Point mutations in a nanobody against a DUF4440 domain-containing protein

The target was a DUF4440 domain-containing protein from Sphingobacteriaceae.

Target sequence: MLSFCYSLGNAKIRQETVSDQRDEILSLSEKKWKWMMDRQIDSLHVLFDENIVSRQPEIRMDKAGQLDAIKNGNIRYKHINILETDIQIVDNISTLLTKVEFNFLGRKESEIKYVTEVYKKSSNDWKLILFQISPV

Starting nanobody, numbered sequentially along the chain: QVQLQESGGGLVQPGGSLRLSCAASGSSFDIILVGWYRQAPGKQREPVAISLEYGTEGYAEPVKGRFTISRDNAQNKVYLQMNSLKPEDTAVYYCWLISDDGDDFSWGQGTQVTVSS

Predicted structure:
């Protein structure tokens, strides 16, 4: 995305509307990570669409599976650091791609991965409909 | 690496139709998201359409009801059917995708669409 670089690095679309939606999505993503690190299942349950697809490198989970993995501690984040951000908004669908450095609980080395988050606006609320973590 | 090549652009009269194609090639991969954007001369690039796996679609307001995005996962192709074309649709059209390989957005080279009398 060339002058598209209305994302935190670079991009632009219908400036007023896209800027407001972009800020809303970035804020929501930051909340999602905090809720995941703090294992706040009720908040994540509200954020996740009923038909969310979660893709962890080799494992695909539905809503219940993703929530259970967080609830049970199978996925524990100590810290995350967002290195790069790109966002595309089309209609009521927002796609956020980030390059993220992960520090996992109980491990010394960080890992860098791409994270794709797709949000769809229903009524007045954005719901997460896709959550993918991929290797670099 | 997934590589993209758009085709199907050209010159068309107002009210006409074009079908753009985007061929995706590379190592084994699943396409997670696909979309189209366009850039007219002297203007900023703008989104046109998006399609997710499992059938969710979105369209920019100026093209709703006139454009249809579709995909053929067996052939790794993405299409944009453009009907009732208007001069303001004149632009270079680019496809893009995100695959399950975790790359940044993959981008095509673009195809020119010109709508003129």
């Amino acid at each position: 995305m060339l002058s598209f670089c209305y994302s935190l690095g670079n991009a632009k679309i219908r400036q007023e509307t896209v800027s407001d939606q972009r800020d809303e999505i970035l804020s929501l993503s930051e909340k999602k990570w905090k809720w995941m690190m703090d294992r706040q299942i009720d908040s994540l349950h509200v954020l996740f669409d009923e038909n969310i697809v979660s893709r962890q490198p080799e494992i695909r989970m539905d809503k219940a599976g993703q929530l259970d993995a967080i609830k049970n501690g199978n996925i524990r984040y100590k810290h995350i650091n967002i290195l790069e951000t790109d966002i595309q908004i089309v209609d009521n669908i927002s796609t956020l791609l980030t390059k993220v450095e992960f520090n996992f609980l109980g491990r010394k080395e960080s890992e860098i991965k791409y994270v794709t988050e797709v949000y769809k606006k229903s009524s007045n609320d954005w719901k997460l409909i896709l959550f993918q973590i991929s290797p670099v | 690496q997934v590589q993209l090549q758009e085709s199907g652009g050209g010159l068309v009269q107002p009210g006409g139709s074009l079908r753009l194609s985007c061929a995706a090639s590379g190592s084994s991969f699943d396409i997670i998201l696909v979309g189209w954007y366009r850039q007219a001369p002297g203007k900023q690039r703008e989104p046109v359409a998006i399609s997710l796996e499992y059938g969710t679609e979105g369209y920019a307001e100026p093209v709703k009801g006139r454009f249809t995005i579709s995909r053929d996962n067996a052939q790794n192709k993405v299409y944009l059917q453009m009907n009732s074309l208007k001069p303001e649709d004149t632009a270079v059209y680019y496809c893009w995708l995100i695959s399950d390989d975790g790359d940044d957005f993959s981008w095509g080279q673009g195809t020119q669409v010109t709508v003129s009398s």

Nothing was measured in the laboratory: all structures were predicted, and each effect was judged from the modelled interface.

Engineered into the starting nanobody, which served as the initial template, the Gly58 to Ser mutation was predicted to preserve binding. In CDR2, glycine had only grazed the target, whereas serine hydrogen-bonded to the target's Asp91, Asn92 and Val90 backbone and lay against Ile93. Losses elsewhere, including the salt bridge from binder Asp30 to target Arg55, may have offset these gains. The template was unchanged.

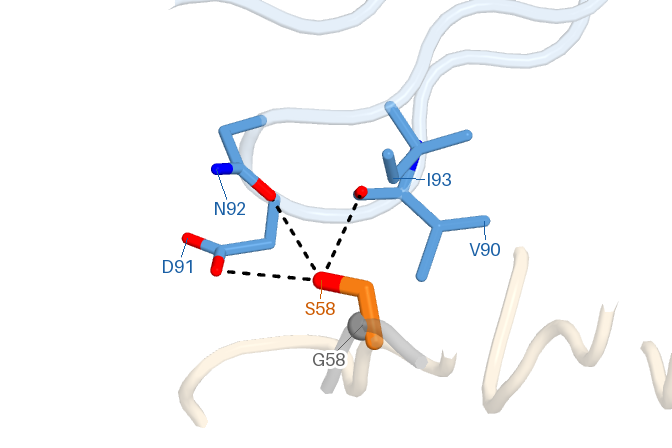
Gly58 to Ser, with the old side chain in gray, the new one in orange, and target Val90, Asp91, Asn92 and Ile93 in blue. Throughout, dashed lines are the polar contacts of just the one model drawn; the description keeps to bonds found in a majority of the models.

Glu53 to Tyr, in CDR2, was flagged for a predicted loss of affinity. Glutamate had formed a salt bridge with target Arg55, which a neutral aromatic ring cannot reproduce. That may explain the loss, although the design could not be placed reliably on the target. Glu53 was kept.

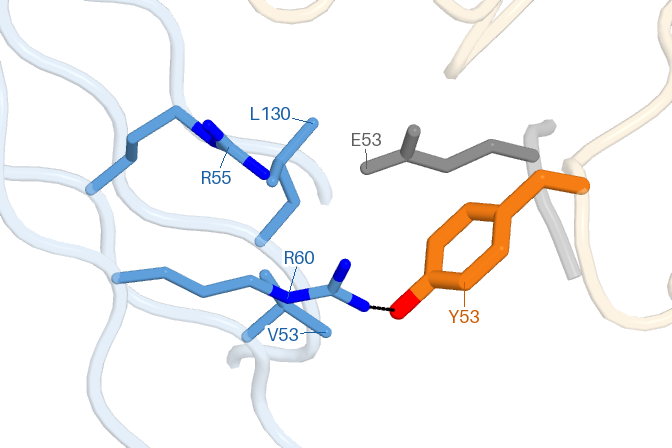
Glu53 to Tyr, with target Val53, Arg55, Arg60 and Leu130.

Phe105 to Leu, in CDR3, appeared neutral for predicted binding and was not adopted. Phenylalanine had rested against target Asp86, Gln88 and Leu97, while the smaller leucine retained only Leu97. This hydrophobic contact may therefore have been the most useful part of the interaction.

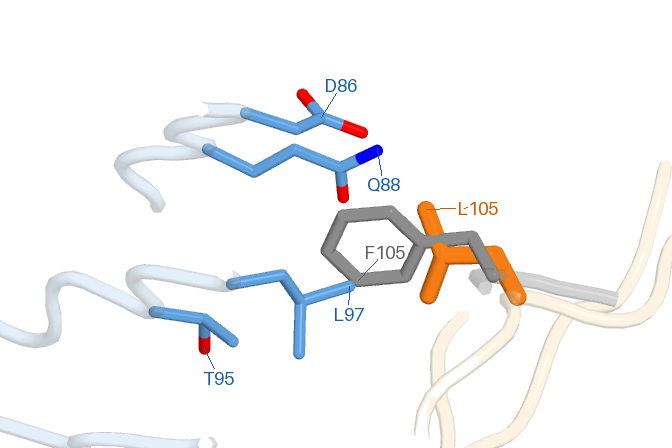
Phe105 to Leu, with target Asp86, Gln88, Thr95 and Leu97.

The Gly102 to Leu design matched the template in predicted affinity and was set aside. This CDR3 glycine had skimmed target Tyr114, Ser134 and Pro135, and leucine merely brushed Ser134. The added hydrophobic bulk apparently found little surface to cover.

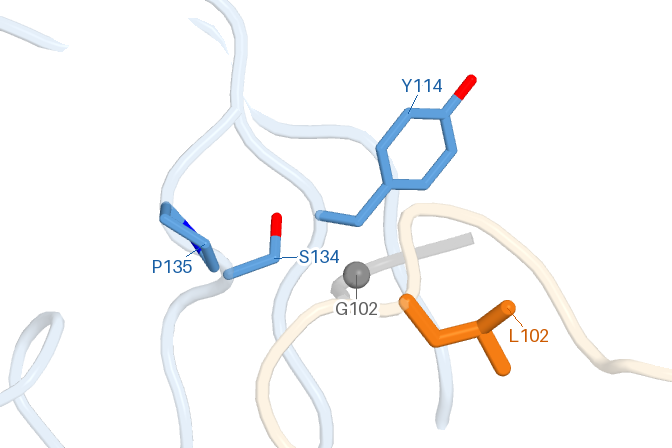
Gly102 to Leu, with target Tyr114, Ser134 and Pro135.

Introduced into CDR3, the Asp103 to Arg mutation tightened predicted binding, and this design became the template. Aspartate had made only marginal contact with target Leu97 and Tyr114, and arginine had no consistent partner, so direct contacts did not explain the gain. Elsewhere, binder Ile98 came to rest against target Thr116, while binder Asp30 lost its salt bridge to target Arg55.

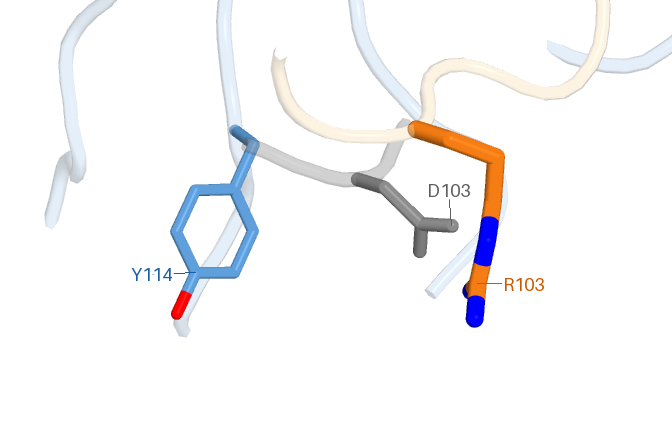
Asp103 to Arg, with target Tyr114.

Ser99 to Leu, also in CDR3, registered a predicted drop in affinity and was discarded. Ser99 had been linked to target Gln132 by a backbone hydrogen bond, but leucine scarcely reached that residue. Binder Phe105 also lost its packing against target Leu97, suggesting that the larger side chain displaced the loop.

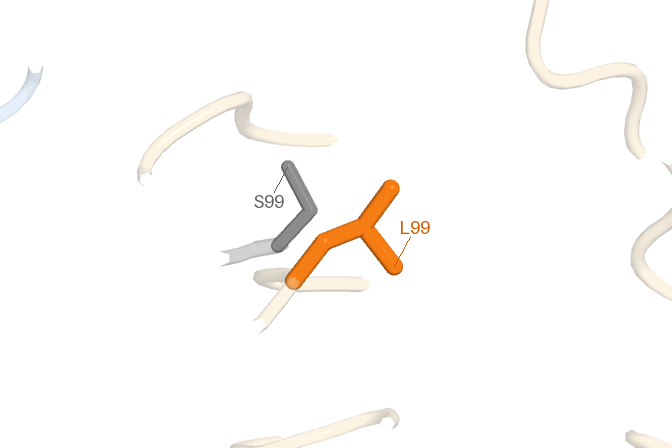
Ser99 to Leu, with no target residue near enough to be drawn.

Leu33 to Arg, in CDR1, appeared to hurt predicted binding severely and was rejected. Leucine had lightly touched target Thr95 and Val118, and the arginine design yielded no dependable binding arrangement. A long, charged side chain was probably hard to accommodate beside this largely nonpolar surface.

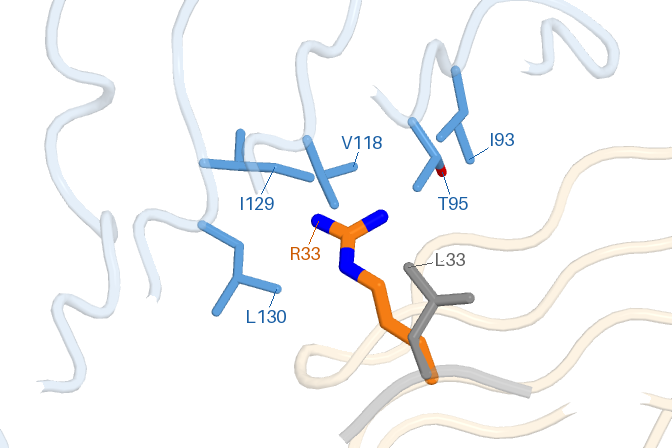
Leu33 to Arg, laid onto the template's pose, with target Ile93, Thr95, Val118, Ile129 and Leu130.

The Leu52 to His design showed a large loss of predicted affinity and was dropped. This CDR2 leucine had nestled against target Val118 and Ile129; histidine kept Val118 but met Leu130 in place of Ile129. Since contact persisted, the likely problem was the fit of a flat, polar ring among aliphatic side chains.

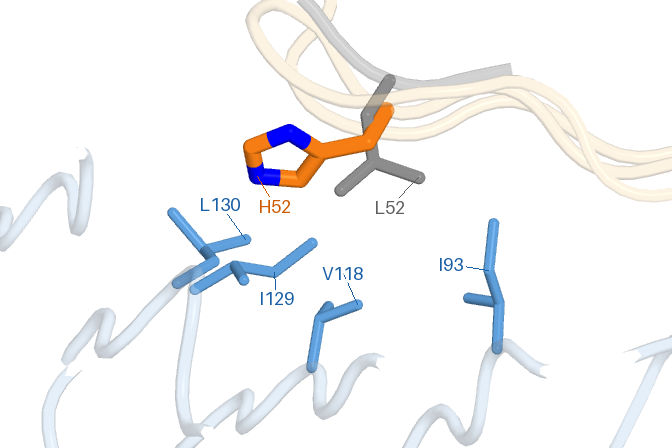
Leu52 to His, with target Ile93, Val118, Ile129 and Leu130.

Built into the template, the Trp96 to Phe mutation maintained predicted binding. At the base of CDR3, tryptophan had only grazed target Gln88, and phenylalanine made no lasting contact, so the smaller ring apparently gave up little. The salt bridge from binder Asp30 to target Arg55 returned without a net benefit, and Trp96 was retained.

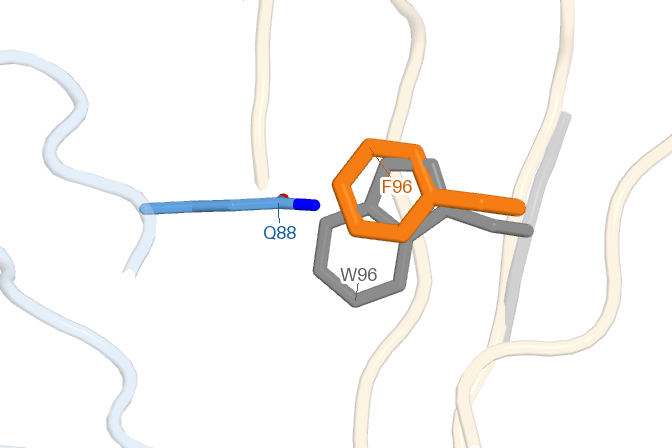
Trp96 to Phe, with target Gln88.

Phe105 to Tyr was marked as having no predicted effect on affinity and was not carried forward. In this template, phenylalanine had covered target Gln88, Thr95 and Leu97, whereas tyrosine packed only against Leu97. As with leucine at this position, keeping that nonpolar contact seemed sufficient.

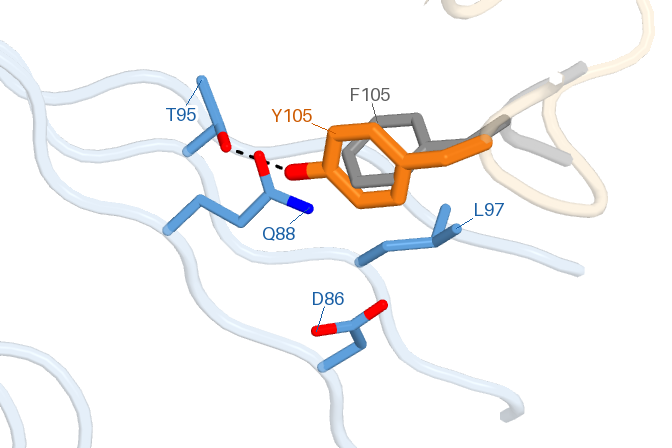
Phe105 to Tyr, with target Asp86, Gln88, Thr95 and Leu97.

Gly58 to Pro appeared strongly detrimental to predicted binding, so glycine stayed. Proline replaced faint contacts with target Val90, Asp91 and Ile93 by packing against Ile93, but binder Ile50 lost its hold on that same residue. Because serine had been tolerated here, proline's constrained backbone and missing amide hydrogen were more plausible causes than the mere addition of a side chain.

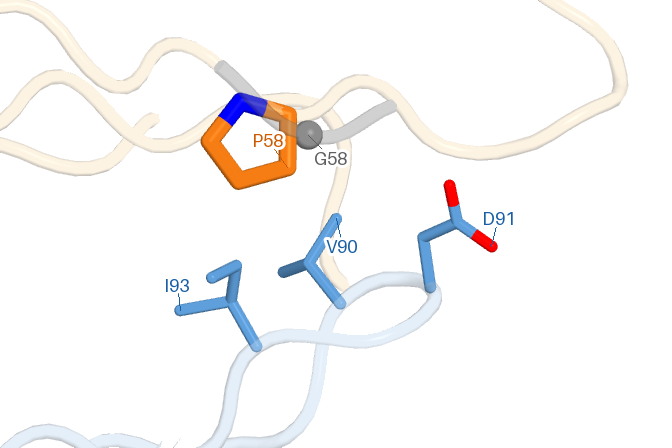
Gly58 to Pro, with target Val90, Asp91 and Ile93.

The Asp104 to Met design was on a par with the template in predicted affinity and was not kept. This CDR3 aspartate had leaned on target Tyr114, while methionine found no stable partner. Either that contact mattered little, or new packing between binder Trp96 and target Gln88 compensated.

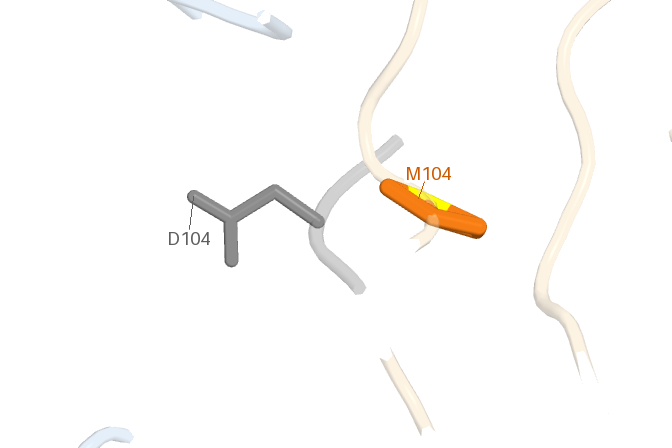
Asp104 to Met, with the old binder laid onto the new pose and no target residue near enough to be drawn.

Placed in the template, the Leu52 to Ser mutation greatly loosened predicted binding and was rejected. No trustworthy complex was obtained, but serine is small and polar and probably could not replace leucine's packing against target Val118 and Ile129. Together with the histidine result, this pointed to a need for nonpolar bulk at this position.

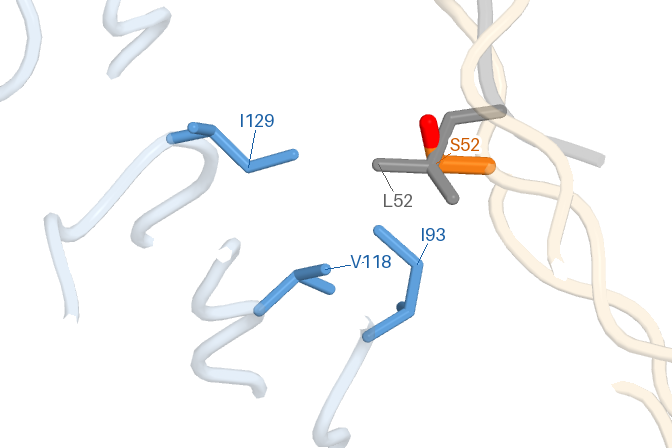
Leu52 to Ser, with target Ile93, Val118 and Ile129.

Asp104 to Arg was flagged for a predicted gain in affinity and joined Arg103 in the template. Arginine gave up aspartate's contact with target Tyr114 and only brushed Leu97, but its neighbours made new contacts. Binder Ile98, Arg103 and Phe105 packed against target Leu97, Tyr114 and Ile87, respectively, although binder Ser99 lost its hydrogen bond to target Gln132. The gain may have come from a repositioning of CDR3, since removing the negative charge with methionine had not sufficed.

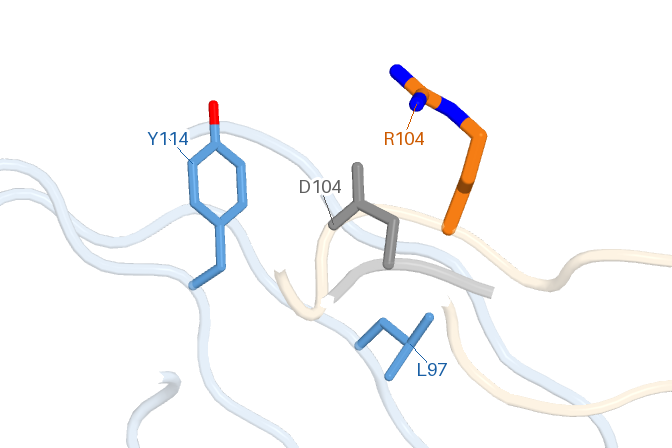
Asp104 to Arg, with target Leu97 and Tyr114.

Leu33 to Val appeared to help predicted binding and was added to the template. Leucine had by now been packing against target Thr95 and Val118, whereas the shorter valine lightly touched these residues and Leu130. Binder Tyr54 also switched its hydrogen bond from target Arg60 to Arg55. Given the poor result with arginine, a compact nonpolar residue here may have let the surrounding loops settle more favorably.

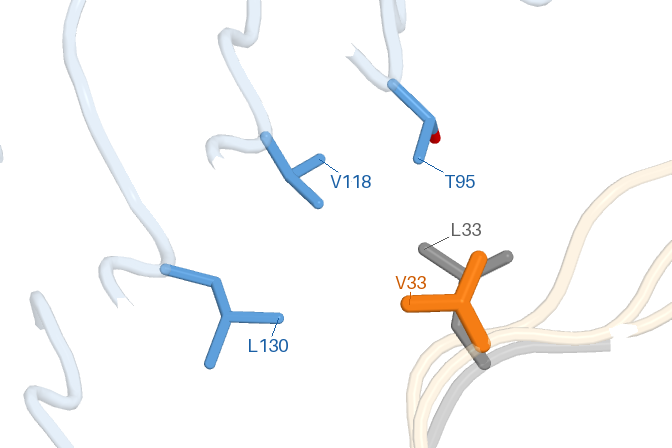
Leu33 to Val, with target Thr95, Val118 and Leu130.

The Arg104 to Ser design had about the same predicted affinity as the template, which remained unchanged. Both residues only skimmed target Leu97, and the hydrogen bond from binder Tyr54 to target Arg55 disappeared at no evident cost. Neither that bond nor a positive charge at binder position 104 therefore seemed essential.

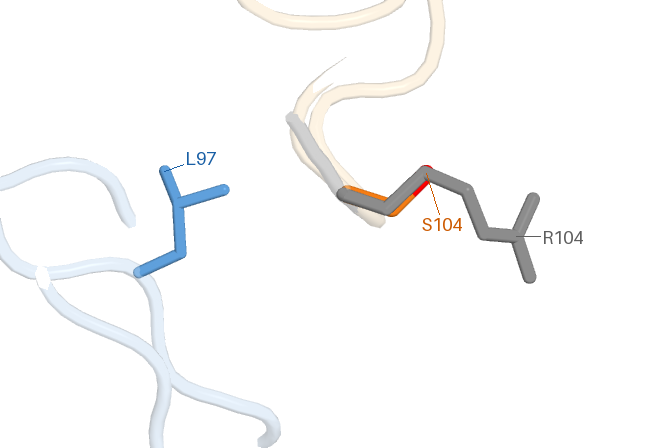
Arg104 to Ser, with target Leu97.

The best design overall combined Leu33 to Val, Asp103 to Arg and Asp104 to Arg. Its interface was modelled with confidence, and its predicted binding was far better than that of the starting nanobody.

Final sequence: QVQLQESGGGLVQPGGSLRLSCAASGSSFDIIVVGWYRQAPGKQREPVAISLEYGTEGYAEPVKGRFTISRDNAQNKVYLQMNSLKPEDTAVYYCWLISDDGRRFSWGQGTQVTVSS

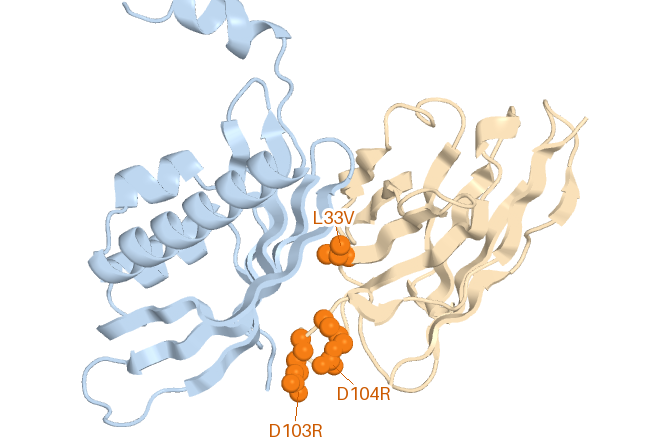
The final complex, with the target in pale blue, the binder in pale orange and the side chains that differ from the start as orange spheres.

Overall, the predictions favored a binder that covered the target's hydrophobic strands with nonpolar side chains. Binder Leu52 lay against target Val118 and Ile129 and tolerated neither polar replacement, while the compact valine was the best residue tried at binder position 33. Binder Ile32, Pro47, Ile50 and Ile98, which were never mutated, extended this packing across target Leu130, Val90, Ile93 and Leu97. Binder position 105 accepted phenylalanine, leucine or tyrosine, each of which reached target Leu97.

Complementary charges accompanied this packing: binder Asp30 and Glu53 paired with target Arg55, and binder Lys64 with target Asp91. The acid at position 53 appeared worth keeping, whereas the Asp30 salt bridge came and went. In CDR3, the predictions favored arginine over aspartate at positions 103 and 104, with serine serving about as well at 104. They disfavored arginine at binder position 33, histidine or serine at 52, tyrosine at 53, proline at 58 and leucine at 99.